The target is the (2Fe-2S)-binding protein from a Cloacimonadota bacterium, possibly one domain of it: MKISFILNGKKIELDVDPMRRLIDVLRDDLGRTEVKEGCGEGECGACTILLNGKPVTSCILNAIHADGAEIITSVHIAQTTIGKIIVDSFDENNAVQCGFCFPGFLVTSYHYLTQIGEANPSKIKKALSGNICRCTGYKKIIDSVMSACKKKQ
The binder is a minibinder of 86 residues, and it starts as: GEEVEEVMEELLREMEEELAELLNEFVENGNKKELKFYFDAMVIRDEMAEEFREQEGVSKEEYKEFVKEMDEIVDRFYEMYQKYAQ

Modelled complex:
Amino acid sequence: MKISFILNGKKIELDVDPMRRLIDVLRDDLGRTEVKEGCGEGECGACTILLNGKPVTSCILNAIHADGAEIITSVHIAQTTIGKIIVDSFDENNAVQCGFCFPGFLVTSYHYLTQIGEANPSKIKKALSGNICRCTGYKKIIDSVMSACKKKQ
Amino acid sequence: GEEVEEVMEELLREMEEELAELLNEFVENGNKKELKFYFDAMVIRDEMAEEFREQEGVSKEEYKEFVKEMDEIVDRFYEMYQKYAQ
């Protein structure tokens, strides 16, 4: 099946099995290995991307869900003004680890900053509930997003 | 083919040079922004991946091999950053 979508601002056309997992299309067919696979079941959020501006776990979606959509990954977000603020805030708060979990947190945090942006711990915790990291203390992650919200203002 | 392999080798060499320059900049400036280094390295990697994908005659297997080699290079430079810049 031929599908067409925008990936990080670039038009993509693929002939692909519509039931192929979206994460496999992104990683294997398009080389987007910044999209990490952790659980494969939608629980950990390592595979989080923006699909039409909303954070989704790409491991539980199929190629057909990308048809006609706009997809943005963590590397593209990291080049934006807001993305840079988030990355700097995590670095400053020592919310750093092996880099496995952060790409998903960056996508979700970007969505929070662009849609809500309020420096509120309870709202941030709720927004980030789909992302799990064993390596980094969750308080440091919340503090990093709090700091990013304040810098954006 | 041989032309694709030559392009792959040249792009991997160019990538190593750009990552080495990035690492030297971070080490020389004492820059401890680990996530910034990672994403700056991934931007370089994505530029090379995009250039290789645009080459005529690149098979799916050749592209997957290229991506794998690029990721190994990024991992190597990230480990060097952790060792020498921290």
């Amino acid at each position: 099946m031929k599908i067409s979508f925008i990936l990080n601002g670039k038009k993509i056309e693929l002939d692909v099995d519509p039931m192929r997992r979206l994460i496999d299309v992104l990683r294997d067919d398009l080389g987007r290995t910044e999209v990490k696979e952790g659980c494969g079941e939608g629980e950990c959020g390592a595979c989080t991307i923006l699909l039409n501006g909303k954070p989704v776990t790409s491991c539980i979606l199929n190629a057909i869900h990308a048809d006609g959509a706009e997809i943005i990954t963590s590397v593209h977000i990291a080049q934006t003004t807001i993305g840079k603020i988030i990355v700097d805030s995590f670095d400053e708060n020592n919310a750093v680890q092996c880099g496995f979990c952060f790409p998903g947190f960056l996508v979700t945090s970007y969505h929070y900053l662009t849609q809500i942006g309020e420096a509120n711990p309870s709202k941030i915790k709720k927004a980030l509930s789909g992302n799990i990291c064993r390596c980094t203390g969750y308080k440091k992650i919340i503090d990093s997003v709090m700091s990013a919200c304040k810098k954006k203002q | 083919g041989e032309e694709v392999e030559e392009v792959m080798e040249e792009l991997l060499r160019e990538m190593e040079e750009e990552l080495a320059e990035l690492l030297n900049e971070f080490v020389e400036n004492g820059n401890k922004k680990e996530l910034k280094f990672y994403f700056d390295a991934m931007v370089i990697r994505d530029e090379m991946a995009e250039e290789f994908r645009e080459q005529e005659g690149v098979s799916k297997e050749e592209y997957k091999e290229f991506v794998k080699e690029m990721d190994e290079i990024v991992d190597r430079f990230y480990e060097m950053y952790q060792k020498y810049a921290q």
Structures and binding changes alike come from a computational model that scores predicted interfaces; nothing here is measured.

Take the starting design as the current lead. What happens with glutamine in place of Asp46 on helix 2, and alanine in place of Tyr63 and glycine in place of Asp71 on helix 3?

Prediction: Computed binding goes down, so the current lead stays. Asp46 had a salt bridge with the target's Arg32; Gln46 only packs against Arg32 and Val75. Tyr63 had covered the target's Leu30 and Gly31, and Asp71 had hydrogen-bonded to Thr33, but their small replacements hold nothing steadily. The likely reason is this combined loss of side chain, though the step cannot say which edit costs most.

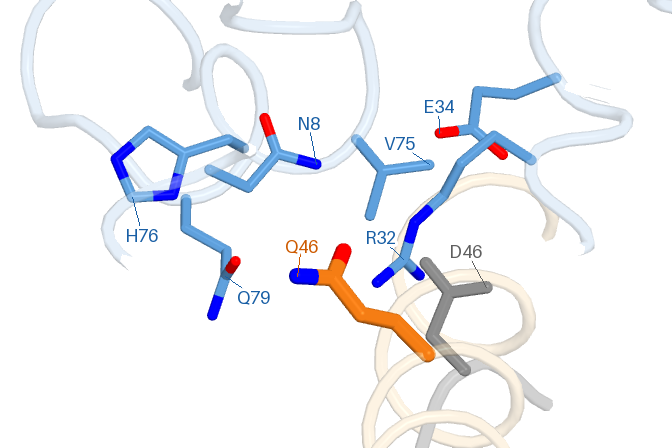
Close-up of glutamine in place of Asp46, with target residues including Arg32, Glu34 and Val75; the old side chain is gray, the new one orange and the target's residues blue. The close-ups each come from a single predicted structure, whose polar contacts are dashed; only those that persist from model to model count as bonds in the text.

How does the same lead respond to phenylalanine in place of Glu34, leucine in place of Phe39 and histidine in place of Arg53, all on helix 2?

Prediction: This version is predicted to bind much more weakly and is dropped. Phe34 keeps the backbone hydrogen bond to the target's Asp91. Leu39, however, touches only Ala78 and Val87, where Phe39 also reached Ser74, Val75, Phe102 and Leu106. Less nonpolar surface at position 39 may contribute, but the three edits are not separated.

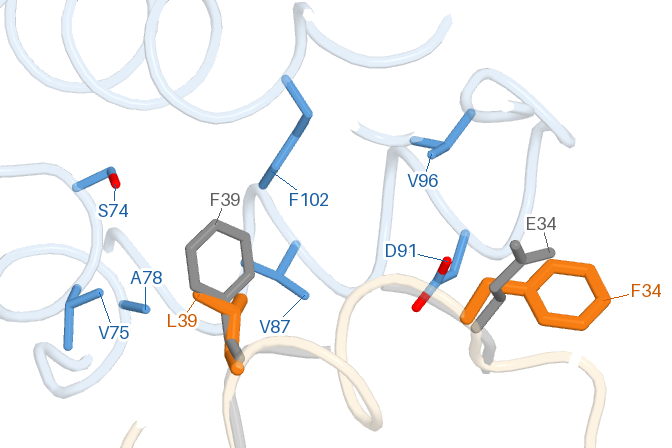
Close-up of leucine in place of Phe39 and phenylalanine in place of Glu34, with target residues including Val75, Ala78, Asp91 and Phe102.

What if the edits are glutamate in place of Asp46, arginine in place of Glu54 and tryptophan in place of Tyr78?

Prediction: The model expects weaker binding, and the lead is unchanged. Glu46 keeps the salt bridge with the target's Arg32 and adds a hydrogen bond to Asn8. Arg54, where Glu54 had no steady contact, now lies near the target's Lys10, and Trp78 loses a light touch on Cys98 and Gly99. Repulsion between Arg54 and Lys10 is one possible cost.

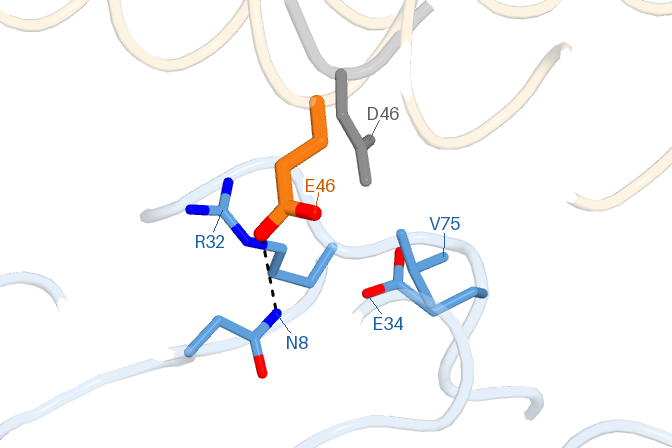
Close-up of glutamate in place of Asp46, with target residues Asn8, Arg32, Glu34 and Val75.

Now a single edit on helix 2: tyrosine in place of Leu35. Does binding change?

Prediction: It is predicted to weaken binding by a large margin, so Leu35 remains. Leu35 packs on the target's Phe90, Asp91, Val96 and Phe102. Tyr35 keeps the backbone hydrogen bond to Asp91 and gains a side-chain one to the backbone of Cys98, but loses Phe90. A bulkier, more polar side chain probably suits this mostly nonpolar site poorly.

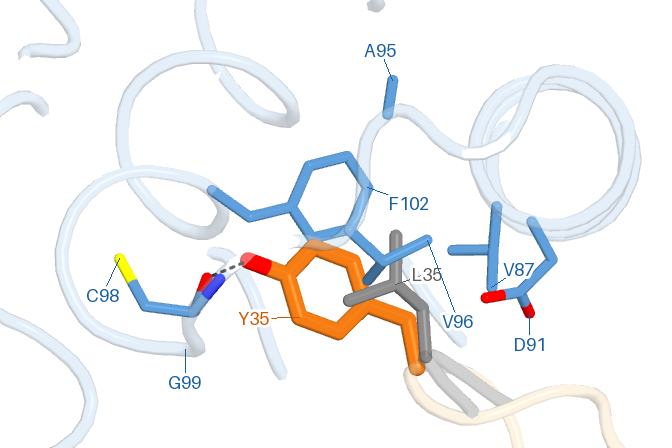
Close-up of tyrosine in place of Leu35, with target residues including Asp91, Val96, Cys98 and Phe102.

What do two helix 2 edits do together: asparagine in place of Lys36 and aspartate in place of Glu50?

Prediction: Computed binding barely moves, and the edits are not carried forward. Lys36 holds the target's Asp91 through its backbone; Asn36 keeps that bond and adds side-chain hydrogen bonds to Asp88 and Asp91. Asp50 keeps Glu50's salt bridge with the target's Lys10 but not its packing. Extra polar contacts evidently need not raise the prediction.

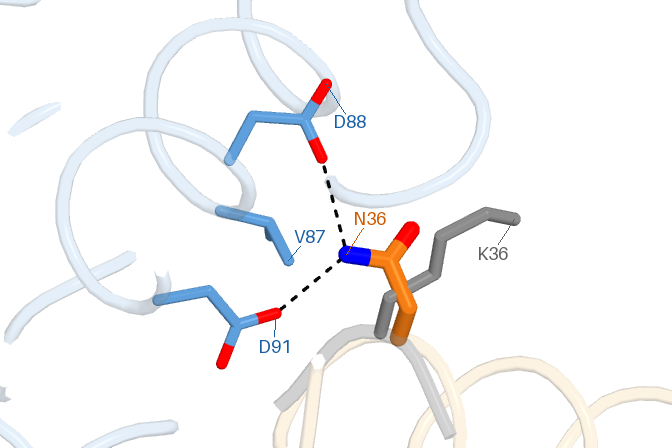
Close-up of asparagine in place of Lys36, with target residues Val87, Asp88 and Asp91.

And histidine in place of Leu35 together with glutamine in place of Tyr38?

Prediction: The pair is far less likely to bind, by the model, and the lead stands. Leu35 had its nonpolar contacts, and Tyr38 a hydrogen bond to the target's Lys36. The variant's placement is too uncertain for its new contacts to be read. Putting a polar ring at position 35 is a plausible problem, but the two edits cannot be told apart.

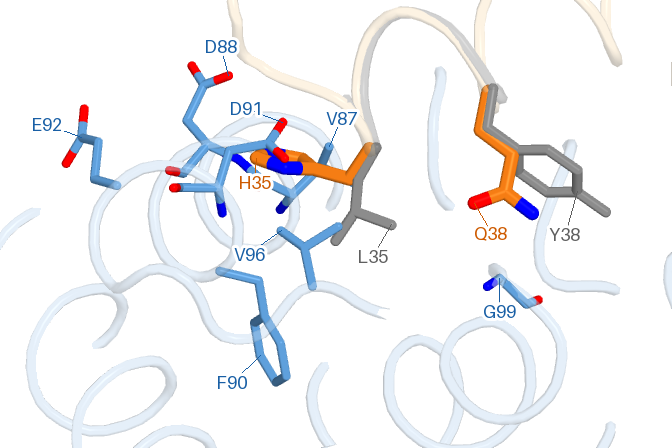
Close-up of histidine in place of Leu35 and glutamine in place of Tyr38, the variant laid onto the earlier design's pose, with target residues including Asp88, Phe90, Asp91 and Val96.

On helix 3, what does phenylalanine in place of Tyr63 do by itself?

Prediction: This edit is predicted to boost binding and becomes part of the current lead. Tyr63 packed on the target's Leu30 and Gly31 and hydrogen-bonded to the backbone of Leu30. Phe63 gives up that bond, keeps the packing and adds Asp29. A ring without a hydroxyl to satisfy may simply be more at home against this surface.

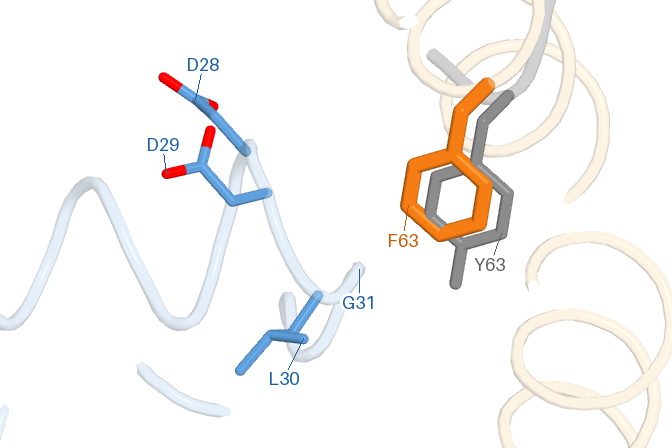
Close-up of phenylalanine in place of Tyr63, with target residues Asp28, Asp29, Leu30 and Gly31.

With Phe63 in place, what follows from proline in place of Glu34, near the start of helix 2, and lysine in place of Gln82 on helix 3?

Prediction: Computed binding goes up again, and both edits are kept. The binder's Glu34 had a backbone hydrogen bond to the target's Asp91; Pro34 packs on Asp91 instead. Position 82 has only a slight contact with Gln97 before and after. Proline's stiffness may suit the beginning of a helix, but the gain belongs to the pair.

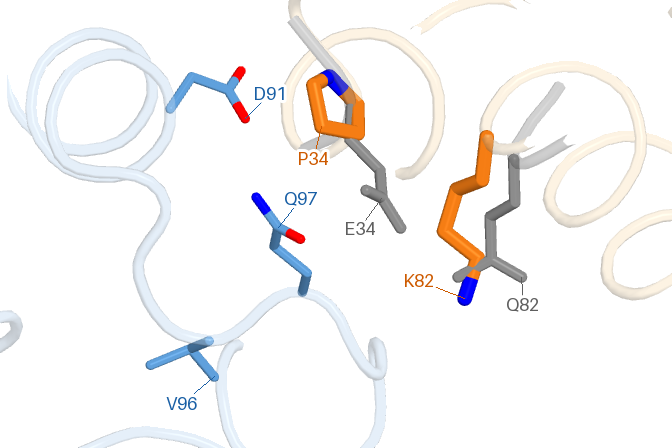
Close-up of proline in place of Glu34 and lysine in place of Gln82, with target residues Asp91, Val96 and Gln97.

Is there room on helix 2 for leucine in place of Val43?

Prediction: The model sees no real difference, so Val43 stays in the lead. Val43 packs on the target's Val75 and Gln79, while Leu43 keeps only Gln79. Elsewhere, Lys64 gains a salt bridge with Asp28 and Pro34 loses its packing on Asp91. Both side chains are nonpolar and similar in size, which fits the flat result.

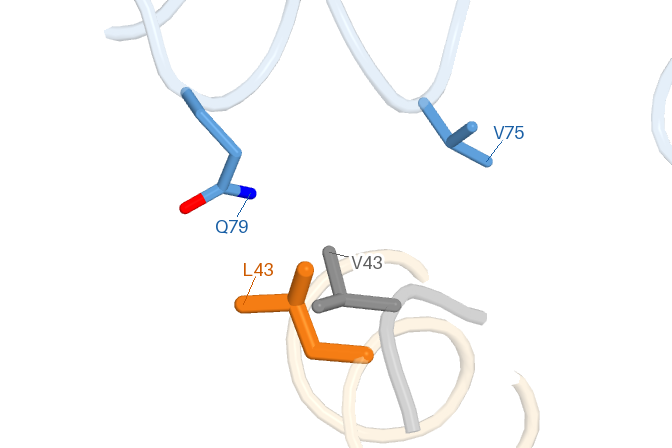
Close-up of leucine in place of Val43, with target residues Val75 and Gln79.

Consider three edits: lysine in place of Arg45, leucine in place of Met48 and methionine in place of Tyr81.

Prediction: The trio is predicted to strengthen binding and is carried forward whole. Lys45 keeps Arg45's hydrogen bonds to Thr33 and to the backbone of Gly31, and adds a salt bridge with the target's Glu34. Positions 48 and 81 have no steady target contact before or after. The new charge pair is a reasonable explanation, though not an isolated one.

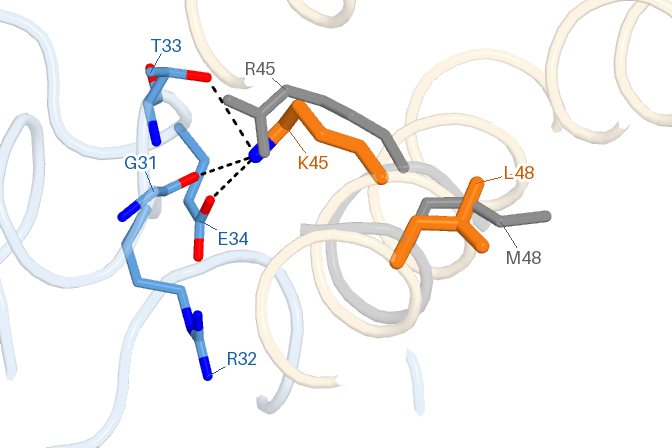
Close-up of lysine in place of Arg45 and leucine in place of Met48, with target residues Gly31, Arg32, Thr33 and Glu34.

From this lead, what is the effect of alanine in place of Lys33, tyrosine in place of Phe39 and leucine in place of Val43?

Prediction: Binding is computed to be about level, and none of the three is kept. Lys33, in the loop before helix 2, only grazes Asp88 and Asp91, and Ala33 still grazes Asp91. Tyr39 holds most of Phe39's contacts and hydrogen-bonds to Ser74, but loses Pro103. Leu43 keeps Val75 and Gln79. An aromatic ring at 39 seems to preserve most of what matters.

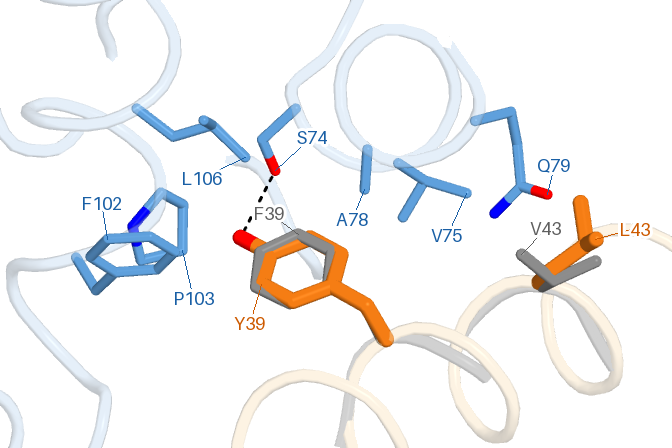
Close-up of tyrosine in place of Phe39 and leucine in place of Val43, with target residues including Ser74, Val75, Gln79 and Pro103.

What about phenylalanine in place of Leu35, lysine in place of Arg53 and tyrosine in place of Phe63?

Prediction: The combination is less likely to bind, by the model, and the lead is untouched. Phe35 loses Leu35's packing on Asp91 but keeps Phe90, Val96, Phe102 and the backbone bond. Lys53 only brushes Leu30, which Arg53 packed on, and Tyr63 retains Gly31 alone. Restoring the hydroxyl at 63 may hurt, but it shares the blame with two other edits.

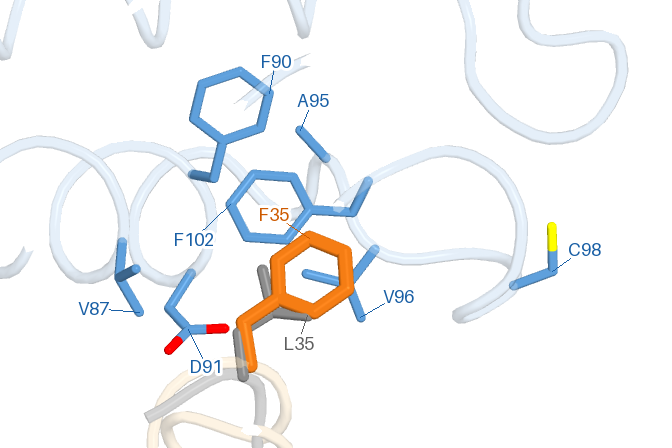
Close-up of phenylalanine in place of Leu35, with target residues including Phe90, Asp91, Val96 and Phe102.

What does alanine in place of Lys33 do when it is the only edit?

Prediction: Essentially nothing changes in computed binding, and Lys33 stays. Lys33 lies loosely by the target's Asp88 and Asp91; Ala33 packs on Asp91. The lysine's charge seems to earn little here, presumably because it makes no firm salt bridge in this lead.

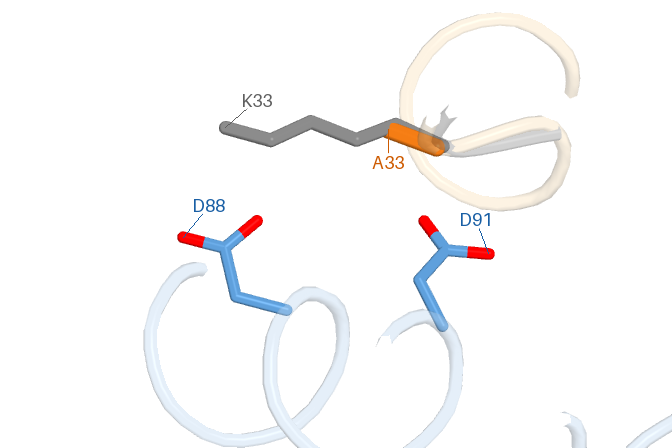
Close-up of alanine in place of Lys33, with target residues Asp88 and Asp91.

And alanine in place of Lys33 combined with tyrosine in place of Phe39?

Prediction: The two are expected to leave binding about where it was, and the lead does not change. Tyr39 again gains a hydrogen bond to Ser74 and gives up Pro103, while Leu35 shifts from Phe90 and Asp91 toward Val87. The small gains and losses appear to offset one another.

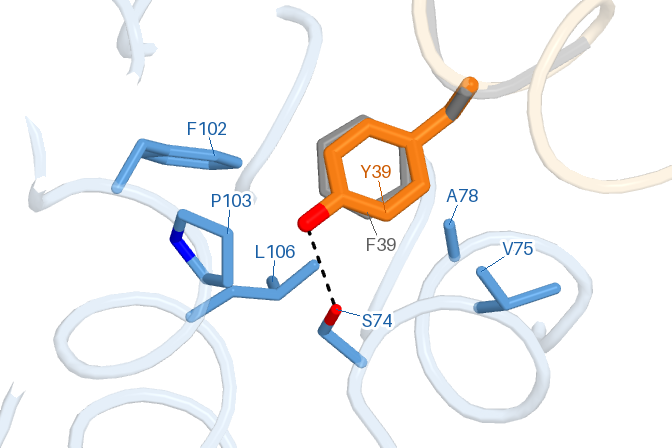
Close-up of tyrosine in place of Phe39, with target residues including Ser74, Val75, Phe102 and Pro103.

Suppose the edits are phenylalanine in place of Leu35, leucine in place of Val43 and alanine in place of Arg53.

Prediction: These edits are predicted to diminish binding, and the lead holds. Phe35 keeps every contact Leu35 had, so contacts at that position do not explain the drop. Ala53 loses Arg53's packing on Leu30, and Lys45 loses its salt bridge with the target's Glu34. Those losses may matter, but the step does not apportion them.

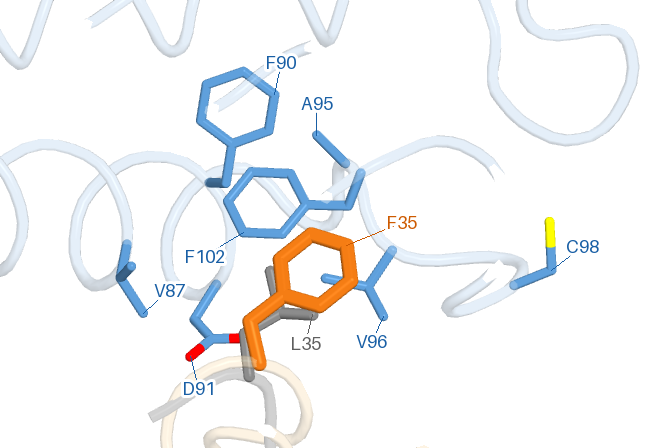
Close-up of phenylalanine in place of Leu35, with target residues including Val87, Phe90, Asp91 and Phe102.

How does the lead take phenylalanine in place of Leu35, threonine in place of Tyr38 and serine in place of Asp46?

Prediction: Computed binding falls steeply, and all three are discarded. Phe35 adds Ala95 and Gln97 to its contacts, and Thr38 gains a hydrogen bond to Gln97. Ser46 hydrogen-bonds to Arg32 but cannot replace Asp46's salt bridge, and Phe39 loses Ser74 and Val75. The missing negative charge beside Arg32 is a plausible part of the cost.

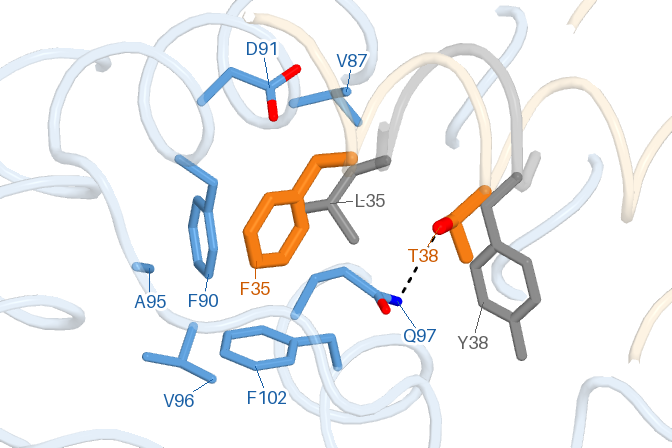
Close-up of phenylalanine in place of Leu35 and threonine in place of Tyr38, with target residues including Phe90, Val96, Gln97 and Phe102.

What does arginine in place of Phe39 do alone?

Prediction: It is predicted to bind far more weakly, and Phe39 remains. Phe39 packs on Ser74, Val75, Ala78, Phe102, Pro103 and Leu106; Arg39 keeps only Ala78, with a side-chain hydrogen bond to its backbone. A charged side chain is likely a poor match for such a nonpolar patch.

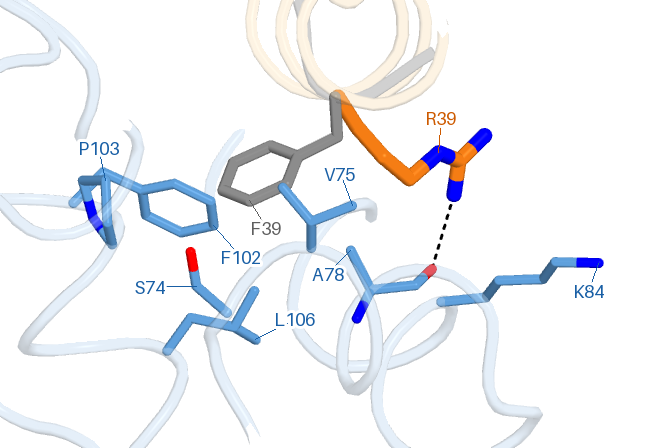
Close-up of arginine in place of Phe39, with target residues including Val75, Ala78, Phe102 and Leu106.

If leucine takes the place of Phe39 and tyrosine the place of Val43, what then?

Prediction: The model calls it roughly even, so neither edit is adopted. Leu39 loses Val75 and Pro103 but keeps Ser74, Ala78, Phe102 and Leu106, and gains Val87. Tyr43 still packs on Val75 and Gln79. The larger side chain at 43 may make up for the smaller one at 39.

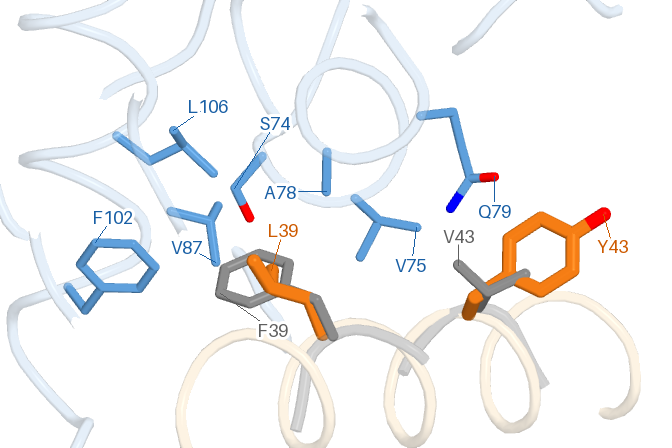
Close-up of leucine in place of Phe39 and tyrosine in place of Val43, with target residues including Val75, Ala78, Gln79 and Phe102.

What comes of serine in place of Lys33, arginine in place of Lys68 and phenylalanine in place of Tyr78?

Prediction: No meaningful shift in binding is computed, and the lead is retained. Phe78 keeps Gly99 but loses Tyr78's packing on Cys98 and its hydrogen bond to the backbone of Gln97. Ser33 packs on Asp91, and position 68 has no steady contact either way. The contacts alone do not show why the lost bond costs so little.

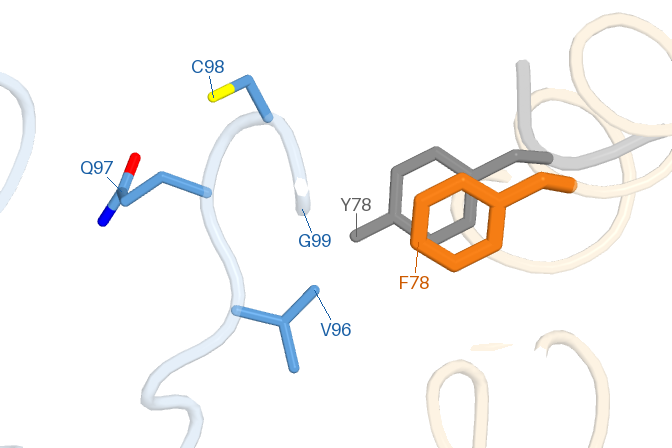
Close-up of phenylalanine in place of Tyr78, with target residues Val96, Gln97, Cys98 and Gly99.

The overall best is therefore the lead carrying Pro34, Lys45, Leu48, Phe63, Met81 and Lys82, predicted to bind far more tightly than the start: GEEVEEVMEELLREMEEELAELLNEFVENGNKKPLKFYFDAMVIKDELAEEFREQEGVSKEEFKEFVKEMDEIVDRFYEMMKKYAQ

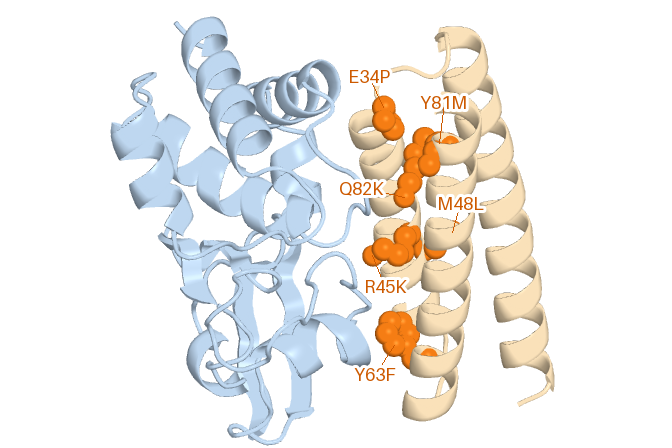
The whole final complex, with the target pale blue, the binder pale orange and the side chains that differ from the start shown as orange spheres.

What does this target want from a binder? The predictions favor a nonpolar core on helix 2. Position 35 favors leucine: tyrosine alone costs a great deal, and every combination with histidine or phenylalanine loses too. Position 39 favors a large nonpolar side chain, best kept aromatic. Tyrosine is tolerated there, leucine gives mixed results in combinations, and arginine alone is to be avoided. Position 43 accepts valine or leucine, and tyrosine at least alongside Leu39.

Around that core, charge should match the target. An acid at 46 faces Arg32, and the combinations that remove it lose; lysine at 45 can reach the target's Glu34. On helix 3, position 63 favors phenylalanine over tyrosine, the clearest single gain. Proline at 34 looks favorable, but only as tested with Lys82. Position 33 is forgiving. The roles of 38, 53 and 71 remain unsettled, because their edits were only tried in company.